Reshaping a helical minibinder against archease

A phenylalanine projects from a helix of the archease from Methanomicrobiaceae, flanked by a tyrosine, a valine and several glutamates, with a strand running alongside. This site is the target of a 78-residue helical minibinder. All structures here are models, so read every effect on binding as a prediction rather than a measurement.

Target: MPFSEQEHTADVLMHVCGATEKALFEESARALFSIMFPSSGEGNVSIRFSLTENDKNHMLHEFLSEILFYAEVECVALCRAEVIFTSSGLTAELFGEPFNREKHAGGTEVKGVSLSGMEITRTDEGWCTLVLFDV

Starting binder: SRRRVRQLKRDIRYLISRIREAIRASGKRTPEYESVLELLDAVERMLDEYDDDELSEAKLARIEDRFARKLKRIRREQ

The predicted pose of the binder on its target:
């Protein structure tokens, strides 16, 4: 057969808001962690990285994409992020615990974060955007 | 397949060396570049420590893609 329909999970579209842009970034990370590591908690894992980017939409996209990458490479289950904006981008700290298959098996693999549709806007709910996670 | 995993590992090691060279050639020591260098070290350790059977082809493909994008961005900033 030249093709056939395969089972797959549908991509996840989230509407995320924060009272400040810092809170929006931190809540966007929390949304991502809820998909990947729904049972994760704080442990002794701390990962720090910095990004250079001036456009907030691209910065959020790169921030979430880097989180995915660190989670895959470091074999960790993350639960929280802290963000400090800098003059040229941001510094982030990620918190969690070592990945444990039995504890974290309920999560969904996220393959990527789409820049499409990501537009940070000020609304009555605060700073908001849509985030599309490729699963 | 083990052949694809081996090819992806070779491609990733090549990208690691090219990214290190691009950062060095830039003459810059930004916090972002320091983060990238640490990440390259972590991936290199992973590739050295795990057998081909222990590495996901899909995971390696994503790493290759991400590093290729980082290299492209660093070169544009030159």
């Amino acid at each position: 057969m030249p093709f056939s329909e395969q089972e797959h999970t549908a991509d996840v579209l989230m509407h995320v808001c924060g009272a400040t842009e810092k809170a929006l970034f931190e809540e966007s990370a929390r949304a991502l962690f809820s998909i990947m590591f729904p049972s994760s908690g704080e442990g002794n894992v701390s990962i720090r990285f910095s990004l250079t980017e001036n456009d907030k939409n691209h910065m959020l996209h790169e921030f979430l994409s880097e989180i995915l990458f660190y989670a895959e490479v470091e074999c960790v289950a993350l639960c929280r992020a802290e963000v400090i904006f800098t003059s040229s981008g941001l510094t982030a700290e990620l918190f969690g615990e070592p990945f444990n298959r039995e504890k974290h098996a309920g999560g969904t693999e996220v393959k990527g974060v789409s820049l499409s549709g990501m537009e940070i806007t000020r609304t009555d709910e605060g700073w908001c955007t849509l985030v599309l996670f490729d699963v | 397949s083990r052949r694809r995993v081996r090819q992806l590992k070779r491609d990733i090691r090549y990208l690691i060396s090219r990214i290190r060279e691009a950062i060095r050639a830039s003459g810059k020591r930004t916090p972002e570049y320091e983060s990238v260098l640490e990440l390259l070290d972590a991936v290199e350790r992973m590739l050295d420590e795990y057998d081909d059977d222990e590495l996901s082809e899909a995971k390696l493909a994503r790493i290759e893609d991400r590093f290729a994008r980082k290299l492209k961005r660093i070169r544009r900033e030159q």

The binder's second helix lies against the target's strand at Phe49 to Thr52 and reaches Phe69, Tyr70 and Val73. Its third helix also covers Phe69 and sets basic side chains against target Glu62, Glu66 and Glu72. Every swap below is in the binder, and each mutant is built on and compared with the incumbent, the best design so far.

The first mutant is Ile63→Gln + Arg66→Ala + Lys70→Arg. Ile63 rests on target Phe69 and Val73, Arg66 pairs with Glu62 and Glu66 while lying against Ser65 and Phe69, and Lys70 pairs with Glu66. This mutant is predicted to bind much more weakly than the starting design, which stays. Arg70 keeps its salt bridge, but Ala66 can form none and Gln63 leaves Phe69. Lost charge pairing and poorer cover of the ring may both contribute.

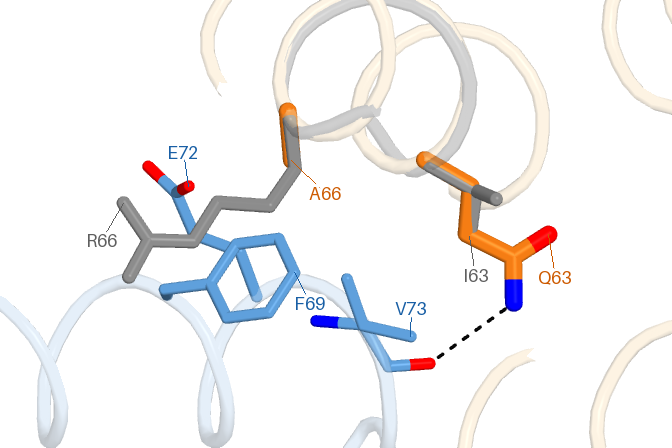
Arg66→Ala and Ile63→Gln near target Phe69, Glu72 and Val73, the old binder overlaid on the new pose, with old side chains gray, new ones orange and target residues blue. Dashes in these pictures mark polar contacts in a single prediction; a bond that most other predictions lack is treated as absent in the text.

In Val36→Ile + Ala42→Phe, the old valine has no steady partner and the alanine only grazes target Val73 and Glu74. The mutant should bind more tightly, by prediction, and becomes the incumbent. Phe42 settles against both target residues, while Ile36 still makes no lasting contact. The added nonpolar surface may help, but the two swaps cannot be judged separately.

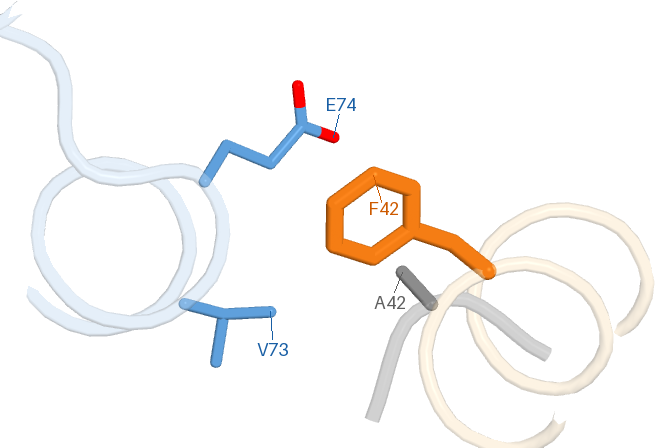
Ala42→Phe beside target Val73 and Glu74.

Arg73→Lys alters a residue that hydrogen bonds to the backbone of target Thr52 and pairs with Glu53. The predicted binding outlook is positive, and Lys73 is carried forward. The lysine keeps the backbone bond but gives up the salt bridge, so the contacts do not explain the gain.

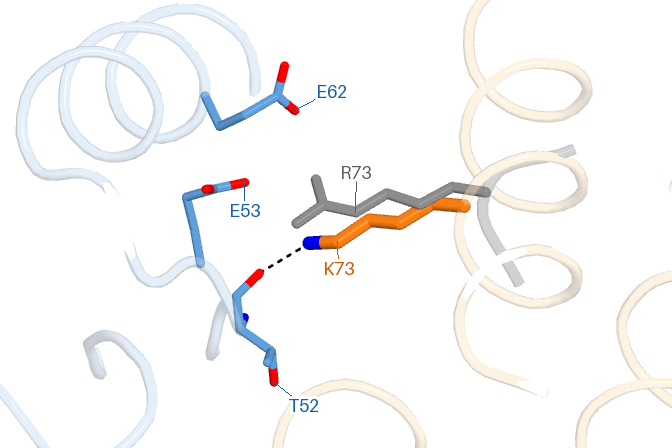
Arg73→Lys with target Thr52, Glu53 and Glu62.

Met46→Phe changes a residue with no regular target partner. The modelled effect is a probable impairment, and the methionine stays. Phe46 does not reach the target either, and binder Lys59 slips off Val73. The rigid ring may disturb the binder's own packing.

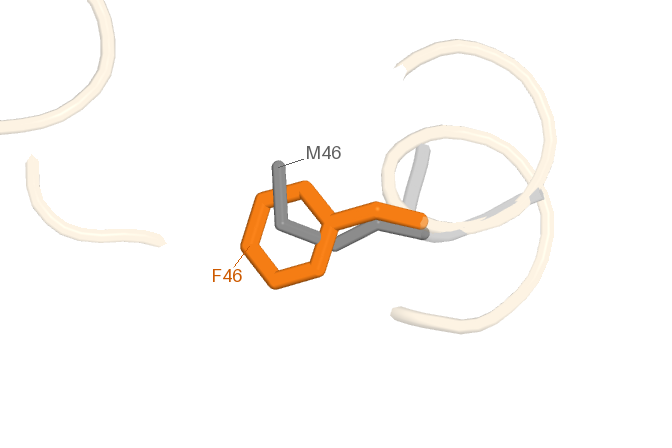
Met46→Phe, with no target residue near enough to draw.

Leu39→Gln + Arg66→His replaces the leucine lying on target Phe69 and Tyr70 and the arginine bridging Glu62 and Glu66. Binding is expected to be much weaker, and the incumbent holds. The pose shifts, bringing both new side chains to Val73 and Glu74. Histidine is shorter than arginine and mostly uncharged, so it plausibly cannot hold the original glutamates.

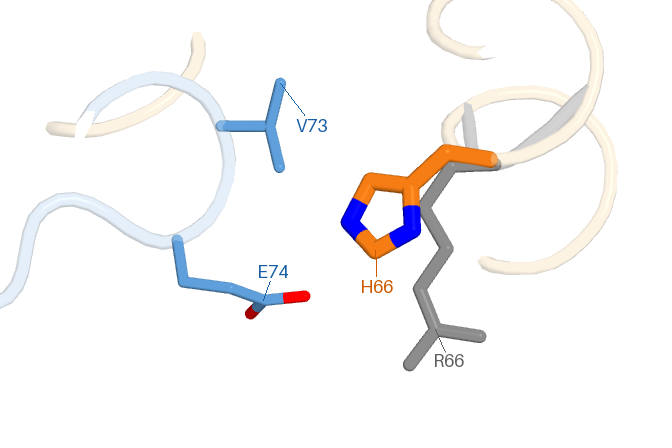
Arg66→His near target Val73 and Glu74, the old binder overlaid on the new pose.

In Phe42→Asp + Arg62→Val + Lys70→Arg, the old residues contact target Val73 and Glu74, Glu72, and Glu66, respectively. The mutant is predicted to bind far less tightly and is set aside. Arg70 still pairs with Glu66, but Val62 loses Glu72 and Asp42 brings a negative charge close to Glu74. Removing an attraction while adding a repulsion probably suits this acidic surface badly.

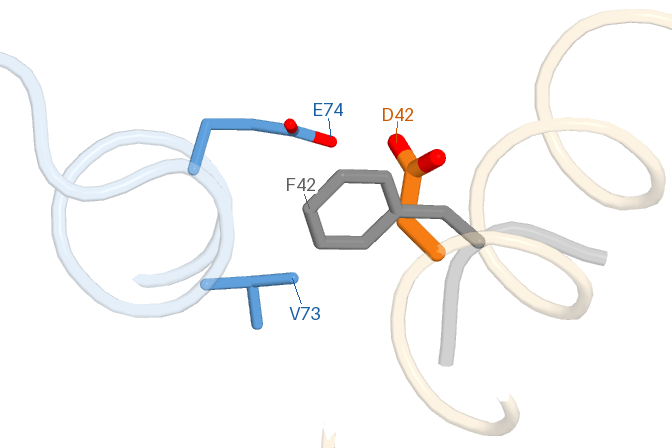
Phe42→Asp beside target Val73 and Glu74.

Ser35→His + Arg62→Gln changes a serine that sits against target Phe49 and hydrogen bonds to the Ser50 backbone, along with the arginine paired with Glu72. The computed outlook is strongly negative, and neither swap is kept. No reliable pose emerges. Crowding at the strand and loss of positive charge are both possible causes.

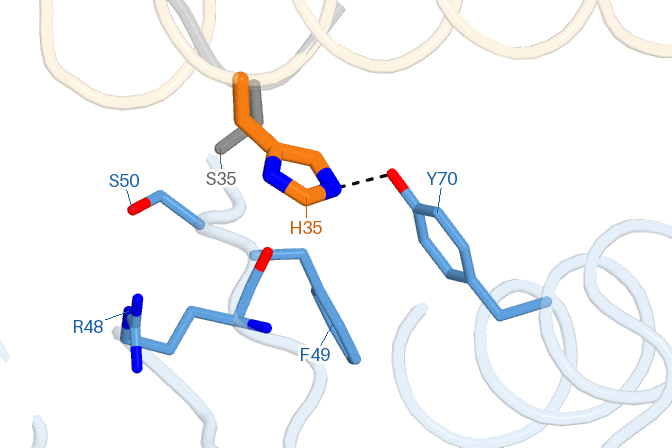
Ser35→His with target Arg48, Phe49, Ser50 and Tyr70.

Phe42→Glu + Glu77→Gly replaces the ring on target Val73 and Glu74 and a binder glutamate with no steady partner. Modelling indicates a probable impairment, so the incumbent stays. Like the aspartate before it, Glu42 sits near the like charge of Glu74. Repulsion is a reasonable suspect, although glycine may also loosen the third helix.

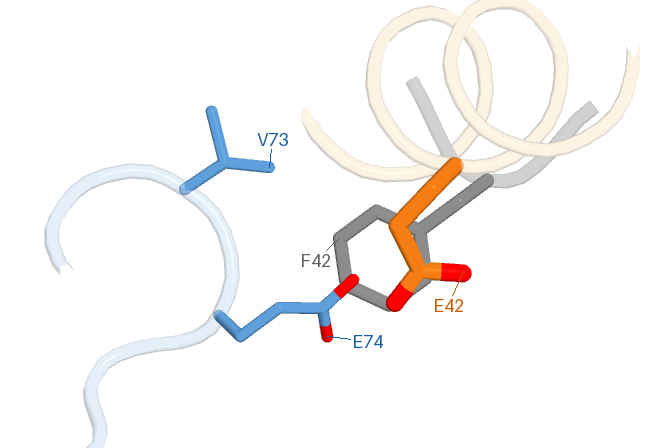
Phe42→Glu beside target Val73 and Glu74.

Glu32→Tyr acts at the strand, where the binder's glutamate lies along target Ser50, Leu51 and Thr52 and hydrogen bonds to the Thr52 backbone. The mutant is predicted to show much weaker binding and is dropped. Tyr32 still touches Leu51 and Thr52 but loses Ser50 and the hydrogen bond. A bulky ring seems a poor substitute for a carboxylate here.

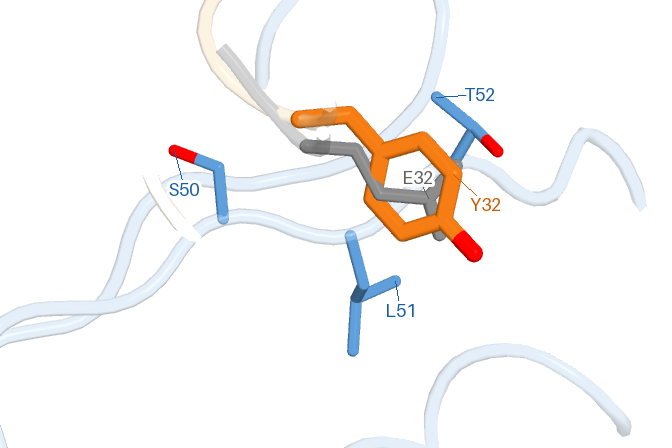
Glu32→Tyr against target Ser50, Leu51 and Thr52.

Glu32→Gln gives the same strand-binding residue an amide of nearly identical shape. This mutant should bind far less tightly in the model, and Glu32 stays. Gln32 leaves Ser50 but hydrogen bonds to both the backbone and side chain of Thr52, so the contacts hardly account for so large a drop. The charge itself may matter, although the glutamate has no salt bridge to the target.

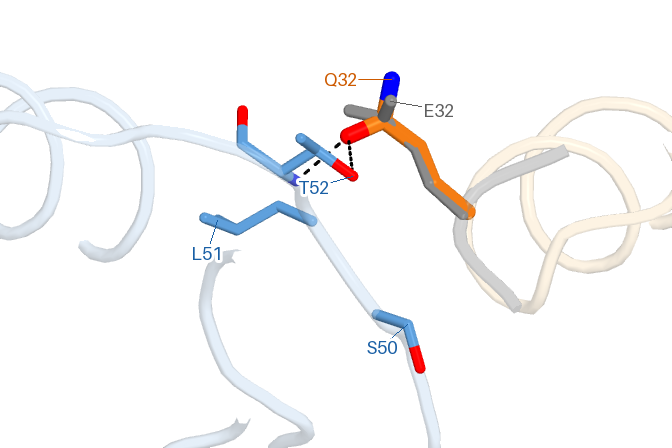
Glu32→Gln against target Ser50, Leu51 and Thr52.

Pro31→Leu + Leu39→Tyr + Val43→Leu enlarges three side chains. Pro31 and Val43 only brush target Ser50 and Val73, respectively, while Leu39 lies on Phe69 and Tyr70. The predicted outlook is very poor, and the incumbent remains. The model finds no convincing pose, perhaps because the combined bulk holds the second helix off the target.

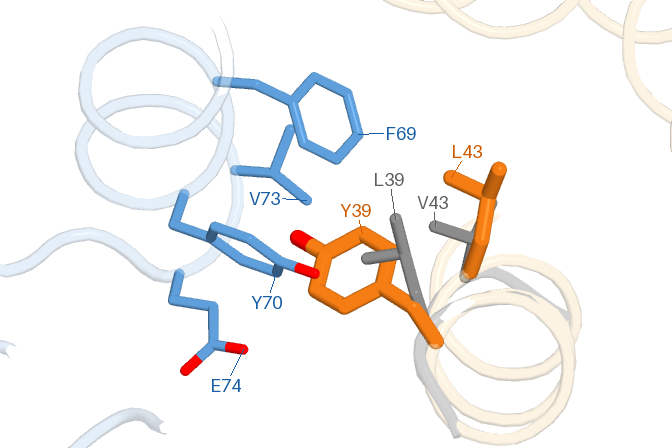
Leu39→Tyr and Val43→Leu with target Phe69, Tyr70, Val73 and Glu74.

Ile63→Phe + Arg66→Leu + Lys70→Arg revisits the residues that cover target Phe69 and Val73 and pair with Glu62 and Glu66. A severe impairment is predicted, and nothing is carried forward. The binder's placement becomes uncertain. Leucine cannot form arginine's salt bridges, and extra nonpolar surface apparently does not compensate.

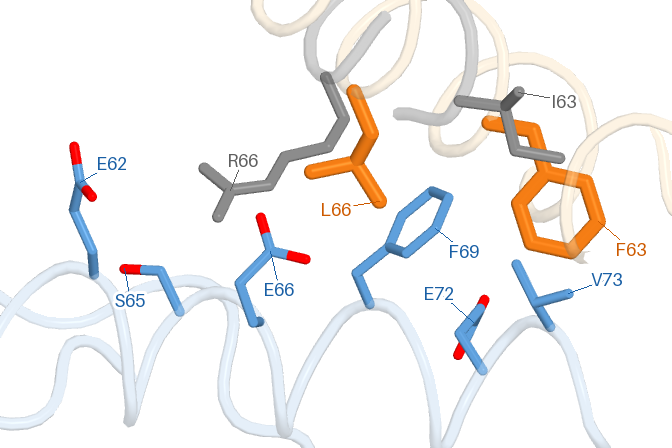
Arg66→Leu and Ile63→Phe among target Glu62, Glu66, Phe69 and Val73.

Pro31→Val + Ser35→Leu changes the proline at the fringe of target Ser50 and the serine bonded to that residue's backbone. The mutant is expected to show much weaker binding, so the incumbent stands. Val31 just reaches Arg48, and Leu35 meets Arg48 and Phe49 but has no hydroxyl to bond with the strand. Binder Glu32 also loses Thr52, suggesting that the fit along the strand is upset more widely.

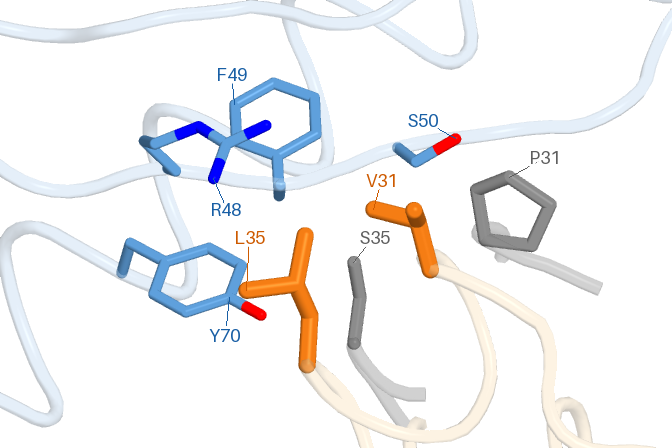
Ser35→Leu and Pro31→Val with target Arg48, Phe49, Ser50 and Tyr70.

Leu39→Gln now appears alone, at the position lying on target Phe69 and Tyr70. The mutant should bind about as well as the incumbent, by prediction, and does not displace it. Gln39 stays against both rings and adds hydrogen bonds to Glu66 and Tyr70, which may just repay the cost of burying an amide. This tolerance points to Arg66→His as the likelier source of trouble in the earlier pairing.

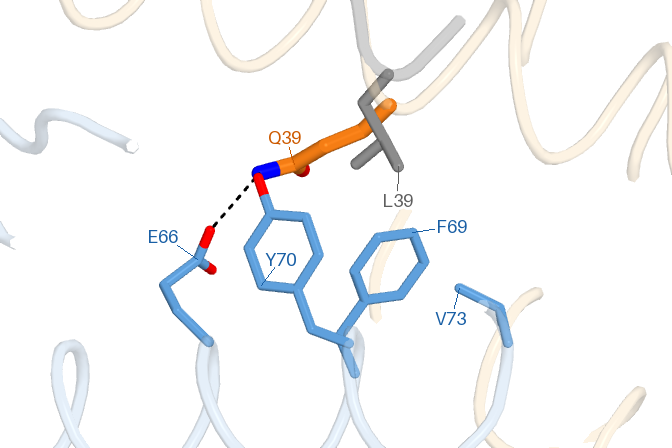
Leu39→Gln with target Glu66, Phe69, Tyr70 and Val73.

Glu32→Ser shortens the side chain that spans target Ser50 to Thr52. The modelled outlook is negative, though less so than for tyrosine or glutamine, and Glu32 is retained. Ser32 touches only Leu51 and seems too short to bond with Thr52. All three replacements remove the negative charge, but the contacts leave unclear why serine costs least.

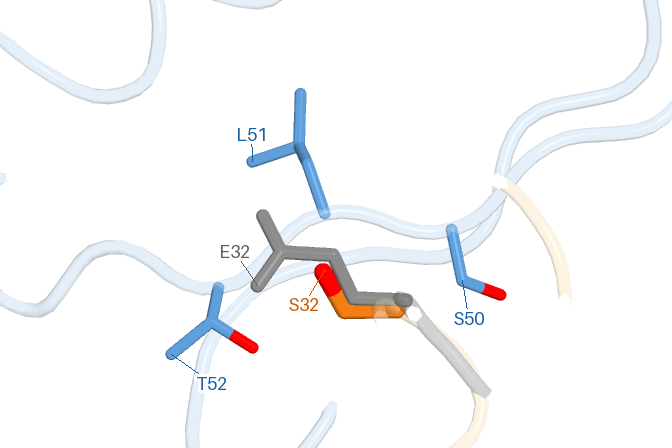
Glu32→Ser against target Ser50, Leu51 and Thr52.

Ile63→Asp + Arg66→Val replaces two residues that lie on target Phe69, the arginine also pairing with Glu62 and Glu66. The computed result is a probable severe impairment, and the incumbent is unchanged. No pose is trustworthy. Aspartate would put a charge on the nonpolar Phe69 and Val73 patch, while valine would leave the glutamates without their arginine.

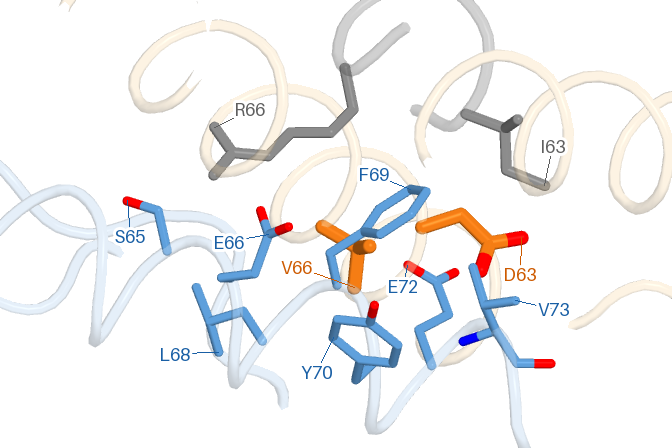
Arg66→Val and Ile63→Asp near target Glu66, Phe69, Glu72 and Val73, the mutant overlaid on the earlier design's pose.

Ser35→Gln + Arg62→Tyr again alters the partners of the target's Ser50 backbone and Glu72. The mutant is expected to bind much more weakly and is discarded. It too lacks a credible pose. As with the histidine and glutamine pair, position 35 grows while position 62 loses its charge, and either could be responsible.

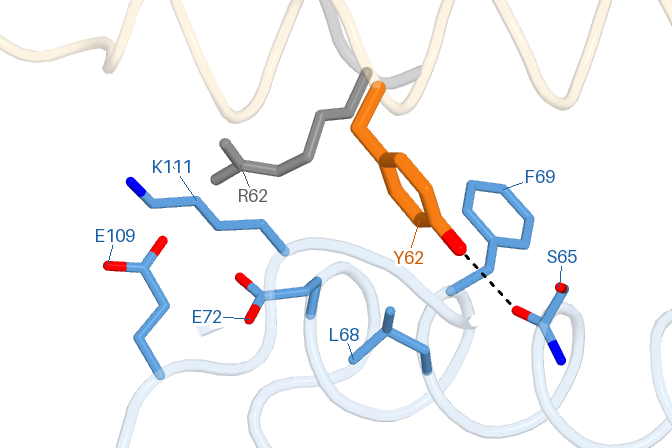
Arg62→Tyr with target Phe69, Glu72, Glu109 and Lys111.

Ser35→Thr + Leu39→Gln + Phe42→Ala changes the serine at target Phe49 and Ser50, the leucine on Phe69 and Tyr70, and the ring on Val73 and Glu74. This mutant should bind more tightly, according to the model, and becomes the incumbent. Thr35 preserves the backbone hydrogen bond, and Gln39 again bonds to Glu66 and Tyr70. Ala42 makes only glancing contact, while binder Val43 now rests on Phe69 and Val73. Since Gln39 alone is predicted to be neutral, the gain presumably involves the other swaps or their combination, and a ring at 42 is evidently dispensable.

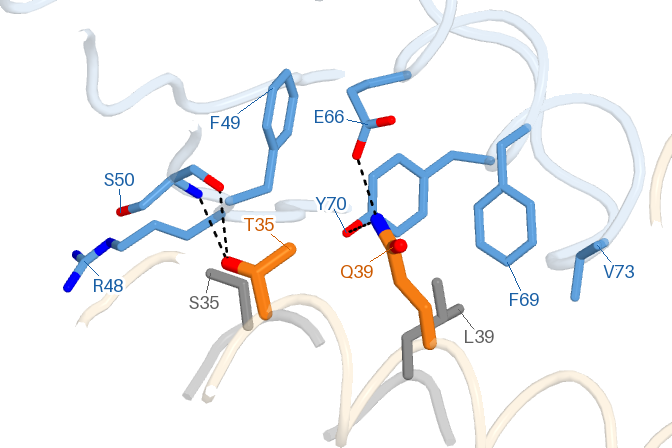
Leu39→Gln and Ser35→Thr with target Phe49, Ser50, Glu66, Phe69 and Tyr70.

This is the best design overall. It differs from the start by Ser35→Thr + Val36→Ile + Leu39→Gln + Arg73→Lys, has a confidently modelled interface, and is predicted to bind far better.

Final binder: SRRRVRQLKRDIRYLISRIREAIRASGKRTPEYETILEQLDAVERMLDEYDDDELSEAKLARIEDRFARKLKKIRREQ

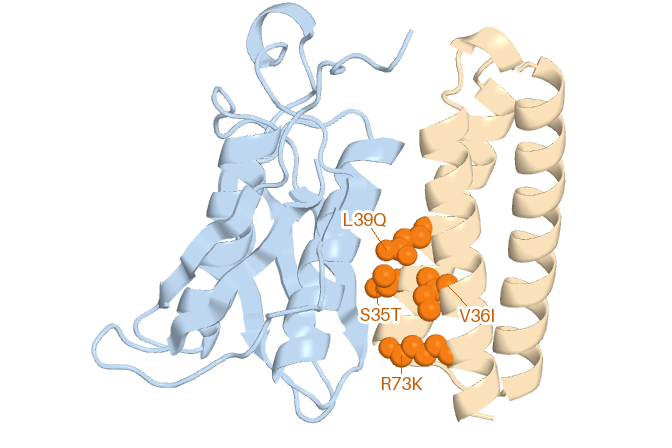
The final complex, with the target pale blue, the binder pale orange and the side chains that differ from the start as orange spheres.

The predictions favor a binder that covers target Phe69 and Val73 with nonpolar side chains such as Val43 and Phe67, and that keeps Ile63. Around this patch they favor long, positive side chains, with binder Arg62 facing Glu72 and Glu109, and Arg66 and Lys70 facing Glu66. Every mutant lacking either arginine fares far worse, though always with other swaps present. Position 39 accepts leucine or a glutamine that bonds to target Glu66 and Tyr70.

Along the target's strand, the models prefer glutamate at binder position 32, a small hydroxyl-bearing side chain at 35, and lysine over arginine at 73, all making hydrogen bonds to the backbone. Position 42 accommodates alanine or phenylalanine. The predictions argue against an acid there beside target Glu74, against larger residues at 35, against phenylalanine at 46, and against replacing Glu32, even with glutamine.